# Design review: a minibinder against an NTF2-family protein

The target is a nuclear transport factor 2 family protein from Oscillospiraceae; the sequence shown may be only one domain of it. The binder is a 76-residue helical minibinder.

Target sequence: MHDILLAREKQFFVRVYTSDRSWLETVLHRDFLECGSSGRLFGREDTIQSLLALTGDRDITIYNYRCSALGPGCWLVNYMTGMGEDWYYRTSIWVGQAAPQLRFHQASRLVKRGMPTTY

Starting binder sequence: SKETEKRFKKIFEEVKEWFKKINVSEEDAKEFYKKIVKALKNSSPEELRRAFLLYFQDYVHNGGKLSEEIKKILEN

Predicted structure:
């Protein structure tokens, strides 16, 4: 599951997936909620519309990826993203056994400027 | 099995327009679904449906390639 969920996180940066509403409806839990780097709170349909509106791939690198099971069919994903001075710590909750769906995502802007040297 | 065929037909009708858009035959999609059912034999029908849709979309969107972890799942 570790590598599968890493691929799922990366697919949100790739237009071939984010332009496919069927994929978005399959991968996003019905109760999905996020608060990303924008600081705006998005429900499932808001997130779908935002992703469908993207015009290209986003060149985002995932650093320090971690995936741990919190119980049967429940996965905690943590990683960092950023460029230059602005860095974010991200948390995702995935639910399901064979085909987990993204239930929750949050990004928090790191107070320290520049790429973190630990974690 | 007849239950496998019935479940596949239901899924295919639900996403029929997507399959037409990507120009994939019903037979190819059914064969992929059968691999999912075999590999994930202890999963619920809803989990099998999601696994089929997500893995097949990965396959289609990556030029017939899957990650090594997914390939390993399907080869069992």
């Amino acid at each position: 599951m570790h590598d599968i969920l890493l691929a799922r996180e990366k697919q949100f940066f790739v237009r071939v997936y984010t332009s496919d509403r069927s994929w978005l409806e399959t991968v996003l839990h019905r109760d999905f909620l996020e608060c990303g780097s924008s600081g705006r709170l998005f429900g499932r349909e808001d997130t779908i519309q935002s992703l469908l509106a993207l015009t290209g791939d986003r060149d985002i690198t995932i650093y320090n990826y971690r995936c741990s099971a919190l119980g049967p069919g429940c996965w905690l994903v943590n990683y960092m993203t950023g460029m230059g001075e602005d860095w974010y710590y991200r948390t995702s909750i995935w639910v399901g056994q064979a085909a987990p769906q993204l239930r929750f995502h949050q990004a928090s802007r790191l107070v320290k400027r520049g790429m973190p040297t630990t974690y | 099995s007849k239950e496998t065929e019935k479940r596949f037909k239901k899924i295919f009708e639900e996403v029929k327009e997507w399959f037409k858009k990507i120009n994939v035959s019903e037979e190819d999609a059914k064969e992929f679904y059968k691999k999912i059912v075999k590999a994930l034999k202890n999963s619920s029908p809803e989990e099998l449906r999601r696994a089929f849709l997500l893995y097949f979309q990965d396959y289609v969107h990556n030029g017939g390639k899957l990650s090594e972890e997914i390939k390993k799942i399907l080869e069992n």

Both the structures and the binding outcomes here were computed, by scoring modelled complexes, and nothing was measured.

## The site at the outset

The modelled site combined helical and loop surfaces of the target. Its N-terminal stretch, M1 to I4, led into a helix carrying R8 and Q11. Nearby lay V16, Y17 and D20, then S22, W23, T26 and V27. A loop from G96 to P100, followed by strand residue Q101, completed the surface.

Binder helix 3 covered most of this. E47 and Y55 hydrogen-bonded to the loop's backbone, L53 and L54 packed on T26, and D58 formed a salt bridge with R8 while hydrogen-bonding to Q11 and Y17. Helix 1 contributed W18, beside D20. Helix 4 contributed E69, which reached the backbone of the target's N-terminal stretch, and I70, which packed on I4.

## Helix 1 beside D20

The first variant carried W18→Y. In the starting design, W18 on binder helix 1 hydrogen-bonded to the target's D20. In the presence of W18→Y, binding to the target was predicted to be enhanced, so Y18 entered the incumbent. The tyrosine kept the hydrogen bond and also packed against D20 and S22. A smaller aromatic ring with a polar hydroxyl probably suited this polar patch better than the bulkier indole.

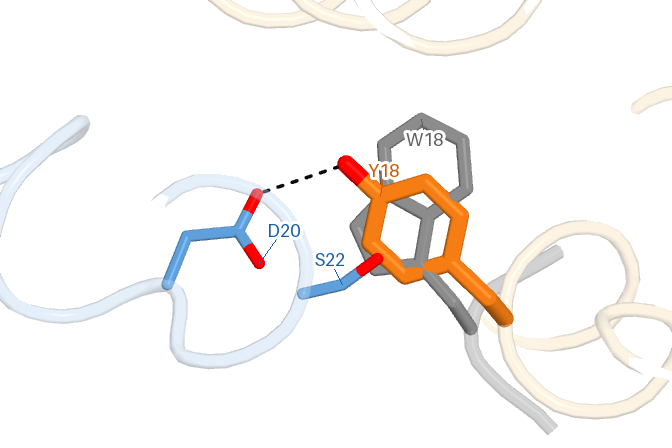
W18→Y on the binder beside target residues D20 and S22, with the old side chain in gray, the new one in orange and the target in blue. In every panel, a dashed line is a polar contact in that particular model; some don't hold up in repeat predictions, and the text doesn't count them.

## The A98 loop and the T26 patch

The next variant combined L40→S with L54→M. L40, in a binder loop, packed on the target's A98; L54, on helix 3, packed on T26 and V27. Judged against the incumbent, the pair conferred far weaker predicted binding, and neither change was kept. S40 made only slight contact with A98, while M54 held T26 and V27 and added A99. Y18 also lost its contacts with D20 and S22. Replacing a greasy side chain with a small polar one at A98 may have cost packing, but the two changes were not separated.

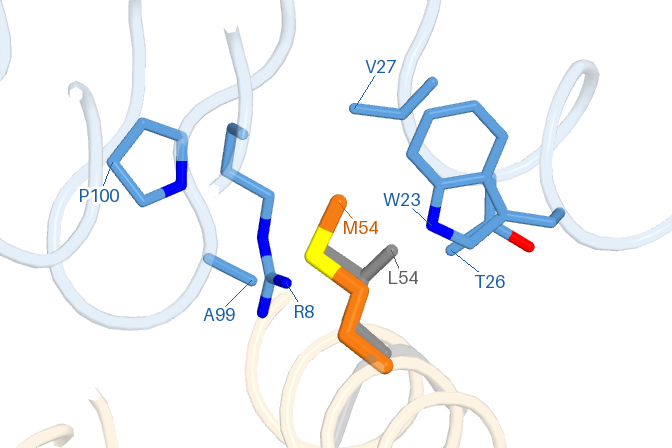
L54→M on the binder, near target residues T26, V27 and A99.

R50→F and I70→Q came together next. R50, on helix 3, packed on T26 and Q101 and hydrogen-bonded to the backbone of A99. I70, on helix 4, only grazed R8 in the incumbent's model. Relative to the incumbent, predicted binding deteriorated, and the incumbent stood. F50 still packed on T26 and Q101 but had no hydrogen bond to A99, while Q70 packed on I4. A polar side chain against greasy I4 is a plausible mismatch, though the contacts do not show which change mattered.

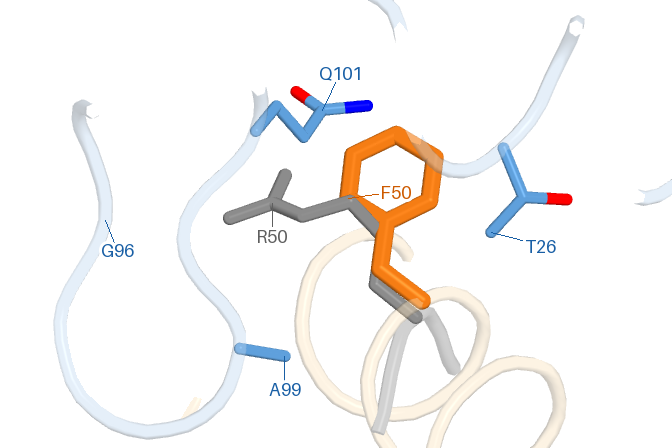
R50→F on the binder, near target residues T26, A99 and Q101.

L54→F was then tried alone, replacing the leucine that packed on T26 and V27. Binding-wise, the variant was predicted to be impaired, and L54 stayed. F54 actually touched more of the target, adding R8, A99 and P100. Elsewhere, L53 lost its packing on T26 and D58 its hydrogen bond to Y17. The larger ring may have been too bulky for this position, displacing neighbors that already fitted.

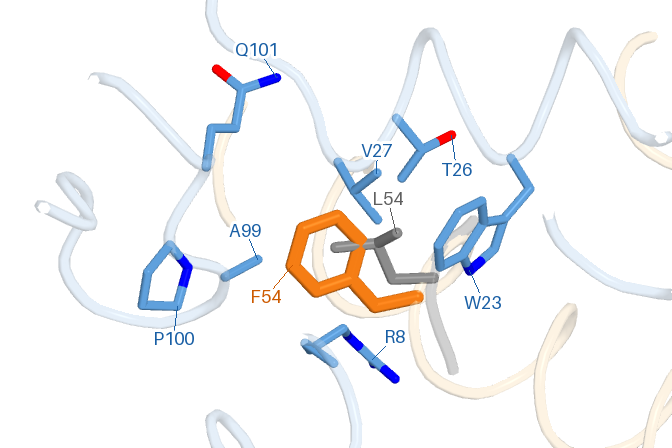
L54→F on the binder, near target residues R8, T26, V27, A99 and P100.

## The length of helix 3

The following variant paired E47→I with H61→E. E47 hydrogen-bonded to the backbone of Q97, A98 and A99 and packed on the first two. H61, farther along the same helix, packed on V16, Y17 and D20 and hydrogen-bonded to D20. The pair yielded a binder predicted to grip the target far less firmly than the incumbent, and both changes were dropped. The model could not place the variant reliably, so it offered no new contacts to interpret. Chemically, isoleucine's side chain cannot hydrogen-bond to the loop, and a glutamate near D20 invites charge repulsion; either could have contributed.

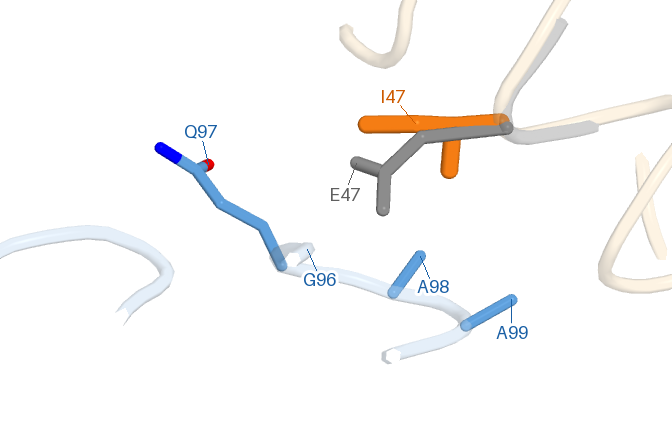
E47→I on the binder, laid onto the earlier design's pose beside target residues G96, Q97, A98 and A99.

Y55→M and D58→S were combined next. Y55 hydrogen-bonded to the backbone of A98, while D58 held R8 through a salt bridge and hydrogen-bonded to Q11 and Y17. In the presence of both changes, binding to the target was predicted to be greatly diminished, leaving the incumbent unchanged. Again no dependable arrangement emerged. Serine has no charge with which to answer R8, a likely part of the loss, but the effect of Y55→M cannot be separated from it.

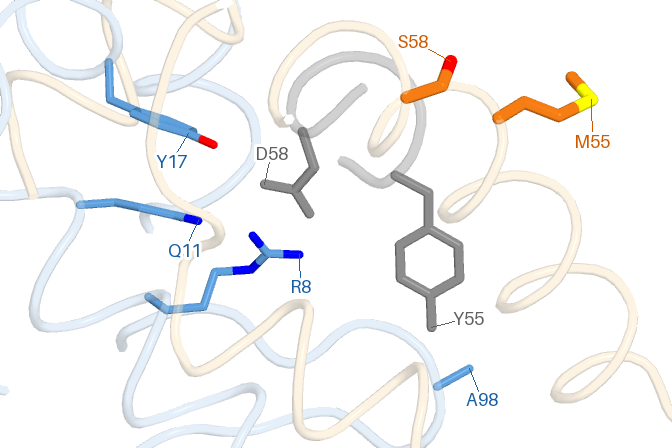
Y55→M and D58→S on the binder, laid onto the earlier design's pose beside target residues R8, Q11, Y17 and A98.

E47→I returned, this time with A51→S. E47 had the same contacts with the A98 loop, and A51, one turn along the helix, sat only at the edge of A99. Judged against the incumbent, this pair conferred much poorer predicted binding and was not retained. I47 was left with a slight touch on A98, and S51 stayed peripheral. The loss of E47's polar contacts with the loop backbone is the likelier cause, though A51→S was never tested alone.

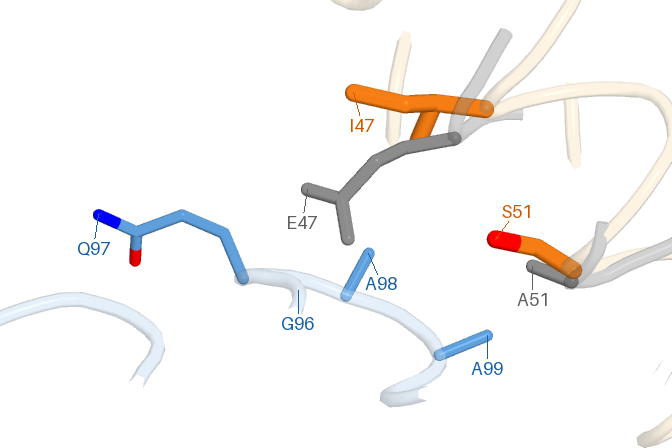
E47→I and A51→S on the binder, near target residues G96, Q97, A98 and A99.

The next variant joined E47→Q to D58→P. The two original residues gripped opposite parts of the site: E47 the loop backbone, D58 the group of R8, Q11 and Y17. Relative to the incumbent, predicted binding deteriorated sharply, and both original residues remained. The modelled interface was too uncertain to read. Proline fits poorly within a helix and cannot pair with R8, so it probably did harm; what E47→Q contributed is unknown.

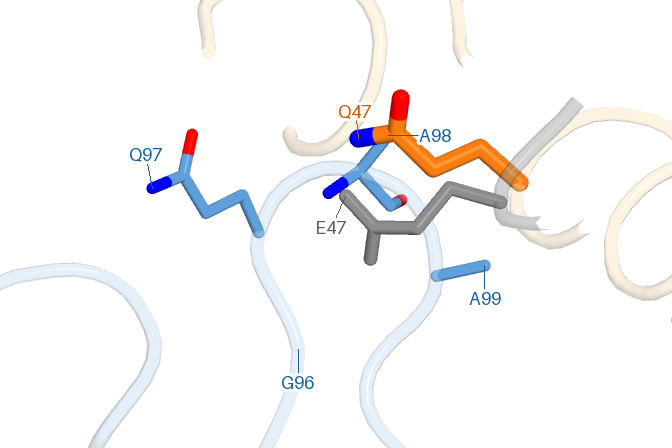
E47→Q on the binder, laid onto the earlier design's pose beside target residues G96, Q97, A98 and A99.

E47→T and Y55→W followed, altering two residues that both hydrogen-bonded to the loop's backbone. Binding-wise, this variant was predicted to be impaired, and the incumbent held. T47 and W55 each made only marginal contact with the loop, and hydrogen bonds from D58 and N62 to Y17 disappeared as well. Threonine is shorter than glutamate and probably could not reach the loop as well, but the pair leaves the blame shared.

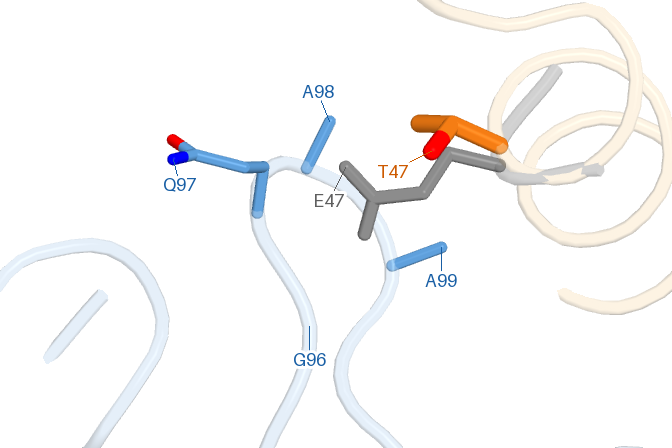
E47→T on the binder, near target residues G96, Q97, A98 and A99.

## From R50 to N62, facing A99, W23 and D20

Q57→M and H61→K were introduced together. Q57 hydrogen-bonded to S22 and packed on W23; H61 packed on V16, Y17 and D20 and hydrogen-bonded to D20. The pair yielded a binder predicted to grip the target more firmly than the incumbent, and both changes were carried forward. M57 packed on S22 and W23, while K61 formed a salt bridge with D20, hydrogen-bonded to the backbone of V16 and kept the earlier packing. A positive charge opposite D20 is a plausible gain, as is a greasy side chain against W23, but the two were not tested apart.

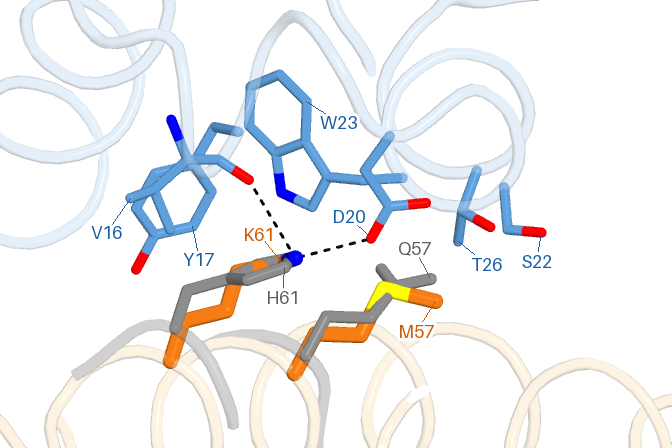
Q57→M and H61→K on the binder, near target residues V16, Y17, D20, S22 and W23.

R50→F was tried again on this background, together with K61→N. R50 now packed on A99 and Q101 and kept its hydrogen bond to the A99 backbone; K61 had its salt bridge with D20. In the presence of these changes, binding to the target was predicted to be severely diminished, and neither was adopted. F50 packed only on Q101, and N61 only on Y17. Asparagine carries no charge to pair with D20, which may explain part of the drop.

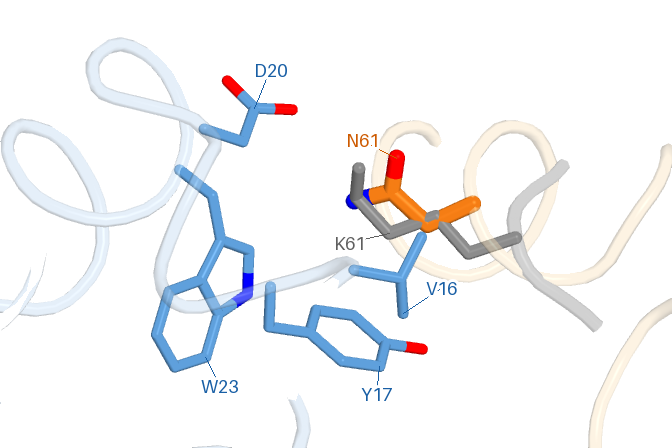
K61→N on the binder, near target residues V16, Y17 and D20.

L54→F was also retested alone, with L54 still packed on T26 and V27. Judged against the incumbent, it conferred much weaker predicted binding, so leucine remained. This time the model gave no trustworthy placement for the phenylalanine. Excess bulk is again the simplest inference, but there were no contacts to confirm it.

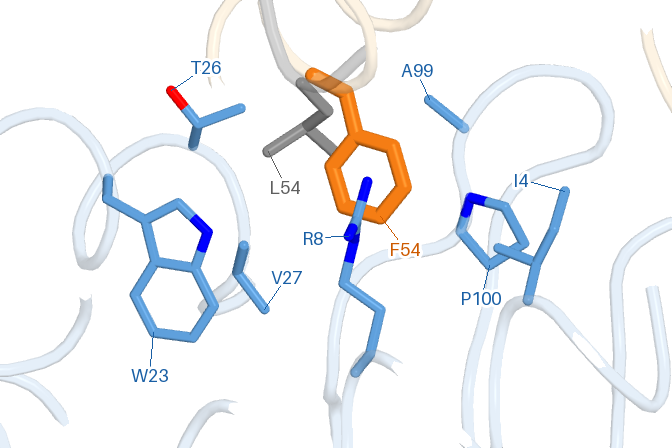
L54→F on the binder, near target residues R8, T26, V27, A99 and P100.

K61→S and N62→D altered neighbors near the end of helix 3. K61 held D20 and the V16 backbone, while N62 hydrogen-bonded to Y17. Relative to the incumbent, predicted binding deteriorated markedly, and both changes were discarded. S61 picked up a hydrogen bond to Y17, but D62 had no lasting contact with the target, and Y18 lost its hydrogen bond to D20. The missing positive charge opposite D20 is a reasonable suspect, with N62→D a possible contributor.

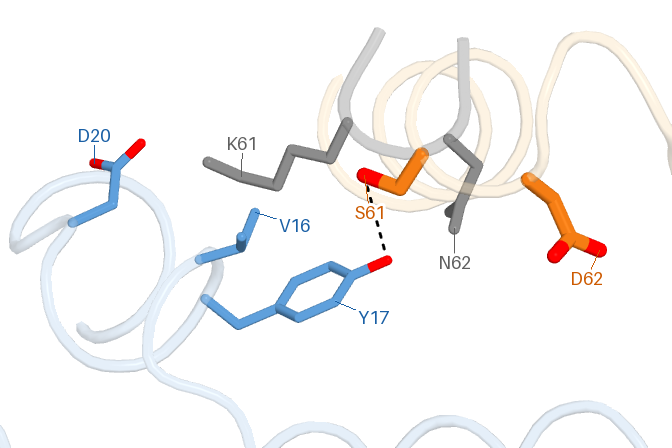
K61→S and N62→D on the binder, near target residues V16, Y17 and D20.

R50→D was paired with N62→L. R50 still contacted A99 and Q101, and N62 still hydrogen-bonded to Y17. Binding-wise, the variant was predicted to be impaired, and the incumbent was left as it was. D50 and L62 both made only fleeting contacts, and D58 lost its hydrogen bond to Y17. Leucine's side chain cannot replace asparagine's hydrogen bond, a likely cost, but the role of R50→D remains unresolved.

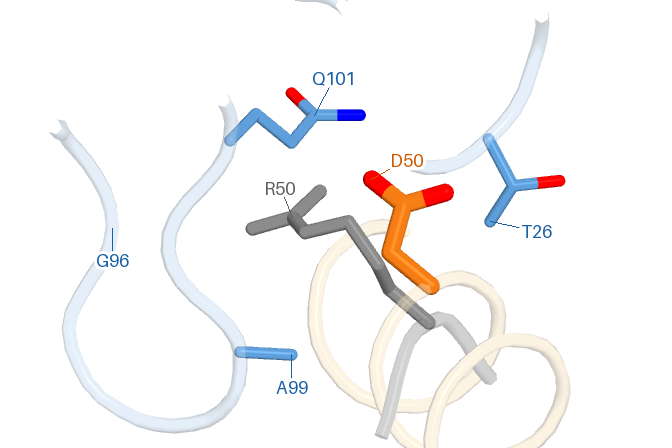
R50→D on the binder, near target residues T26, A99 and Q101.

## Q101 and the outer positions

The next variant brought D28→E and R50→I. D28, on helix 2, had no steady contact with the target; R50 packed on A99 and Q101 and hydrogen-bonded to the A99 backbone. The pair yielded a binder predicted to grip the target more firmly than the incumbent, and both changes were carried forward. E28 still touched nothing consistently, and I50 packed only on Q101. The contacts do not explain the gain, since a hydrogen bond was lost and no new contact replaced it.

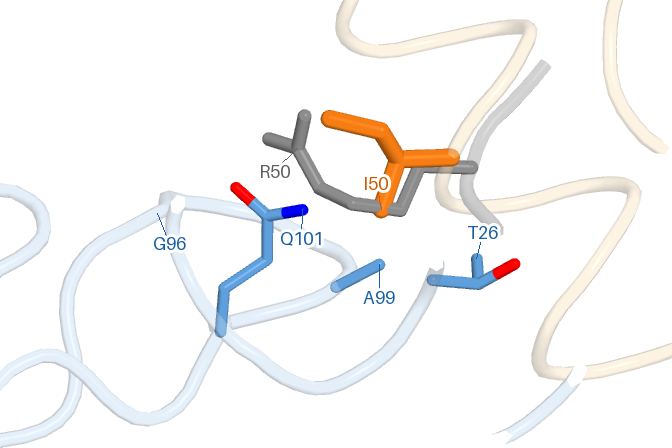
R50→I on the binder, near target residues A99 and Q101.

N42→D, in a loop, and E68→K, on helix 4, were tried together. Neither original residue had a steady contact with the target. In the presence of both changes, predicted binding appeared essentially unaffected, and the incumbent was kept without them. D42 and K68 made no steady contact either, which fits the flat result.

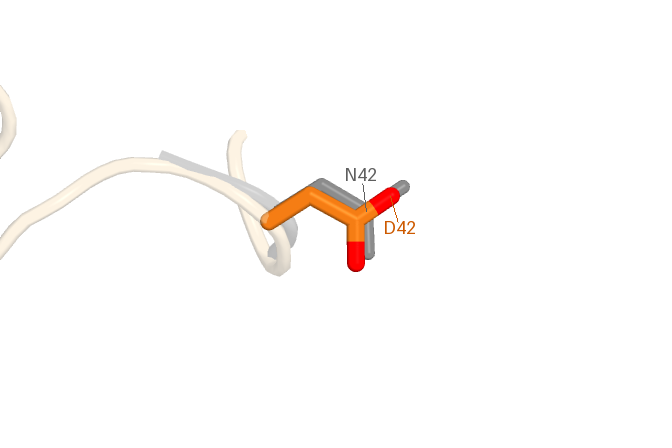
N42→D on the binder, at a position with no target residue close enough to be drawn.

The best design overall was therefore the incumbent carrying W18→Y, D28→E, R50→I, Q57→M and H61→K. Its predicted binding was far better than that of the starting design, and its modelled interface was confident.

Final binder sequence: SKETEKRFKKIFEEVKEYFKKINVSEEEAKEFYKKIVKALKNSSPEELRIAFLLYFMDYVKNGGKLSEEIKKILEN

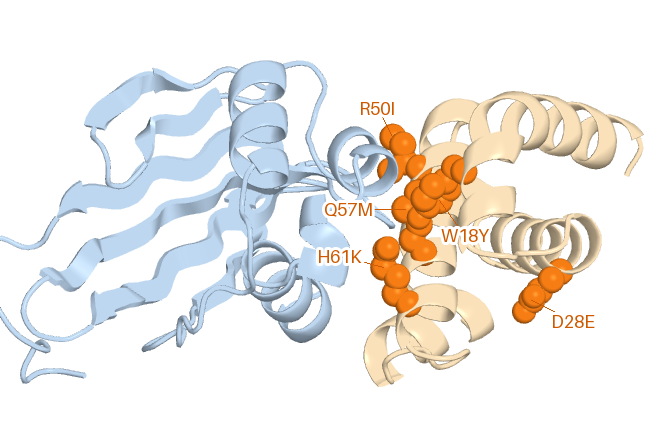
The whole final complex, with the target in pale blue, the binder in pale orange and the side chains changed from the start as orange spheres.

## What this target wants from a binder

The predictions favor a helix 3 that satisfies both the target's loop and its charged helical surface. At 47, they favor keeping glutamate for the backbone of Q97 and A98: isoleucine, glutamine and threonine all appeared in weaker variants, though always with a partner change. Y55, which also reaches the A98 backbone, and D58, which pairs with R8, deserve the same caution. Neither was changed alone, but every variant that altered them fell.

At 54, the evidence is cleaner. Phenylalanine alone was predicted to be worse on two backgrounds, so a leucine-sized greasy side chain is favored against T26 and V27. Methionine remains unresolved, because it came with L40→S.

Near D20, the predictions favor tyrosine at 18, supported by a change tested alone, and lysine at 61. Glutamate, asparagine and serine at 61 all accompanied large predicted losses, so a positive charge there is the sensible default. Methionine at 57 suits W23, but its benefit was never separated from lysine's. N62 is best left to hydrogen-bond with Y17, as both replacements came in weaker variants.

Position 50 calls for humility. Isoleucine accompanied a gain, while phenylalanine and aspartate accompanied losses, and contacts alone do not account for the pattern. Positions away from the surface, such as 42 and 68, offered little leverage. Above all, the predictions advise against trading the polar anchors to the loop, R8 and D20 for side chains that cannot replace them, and against adding bulk at 54.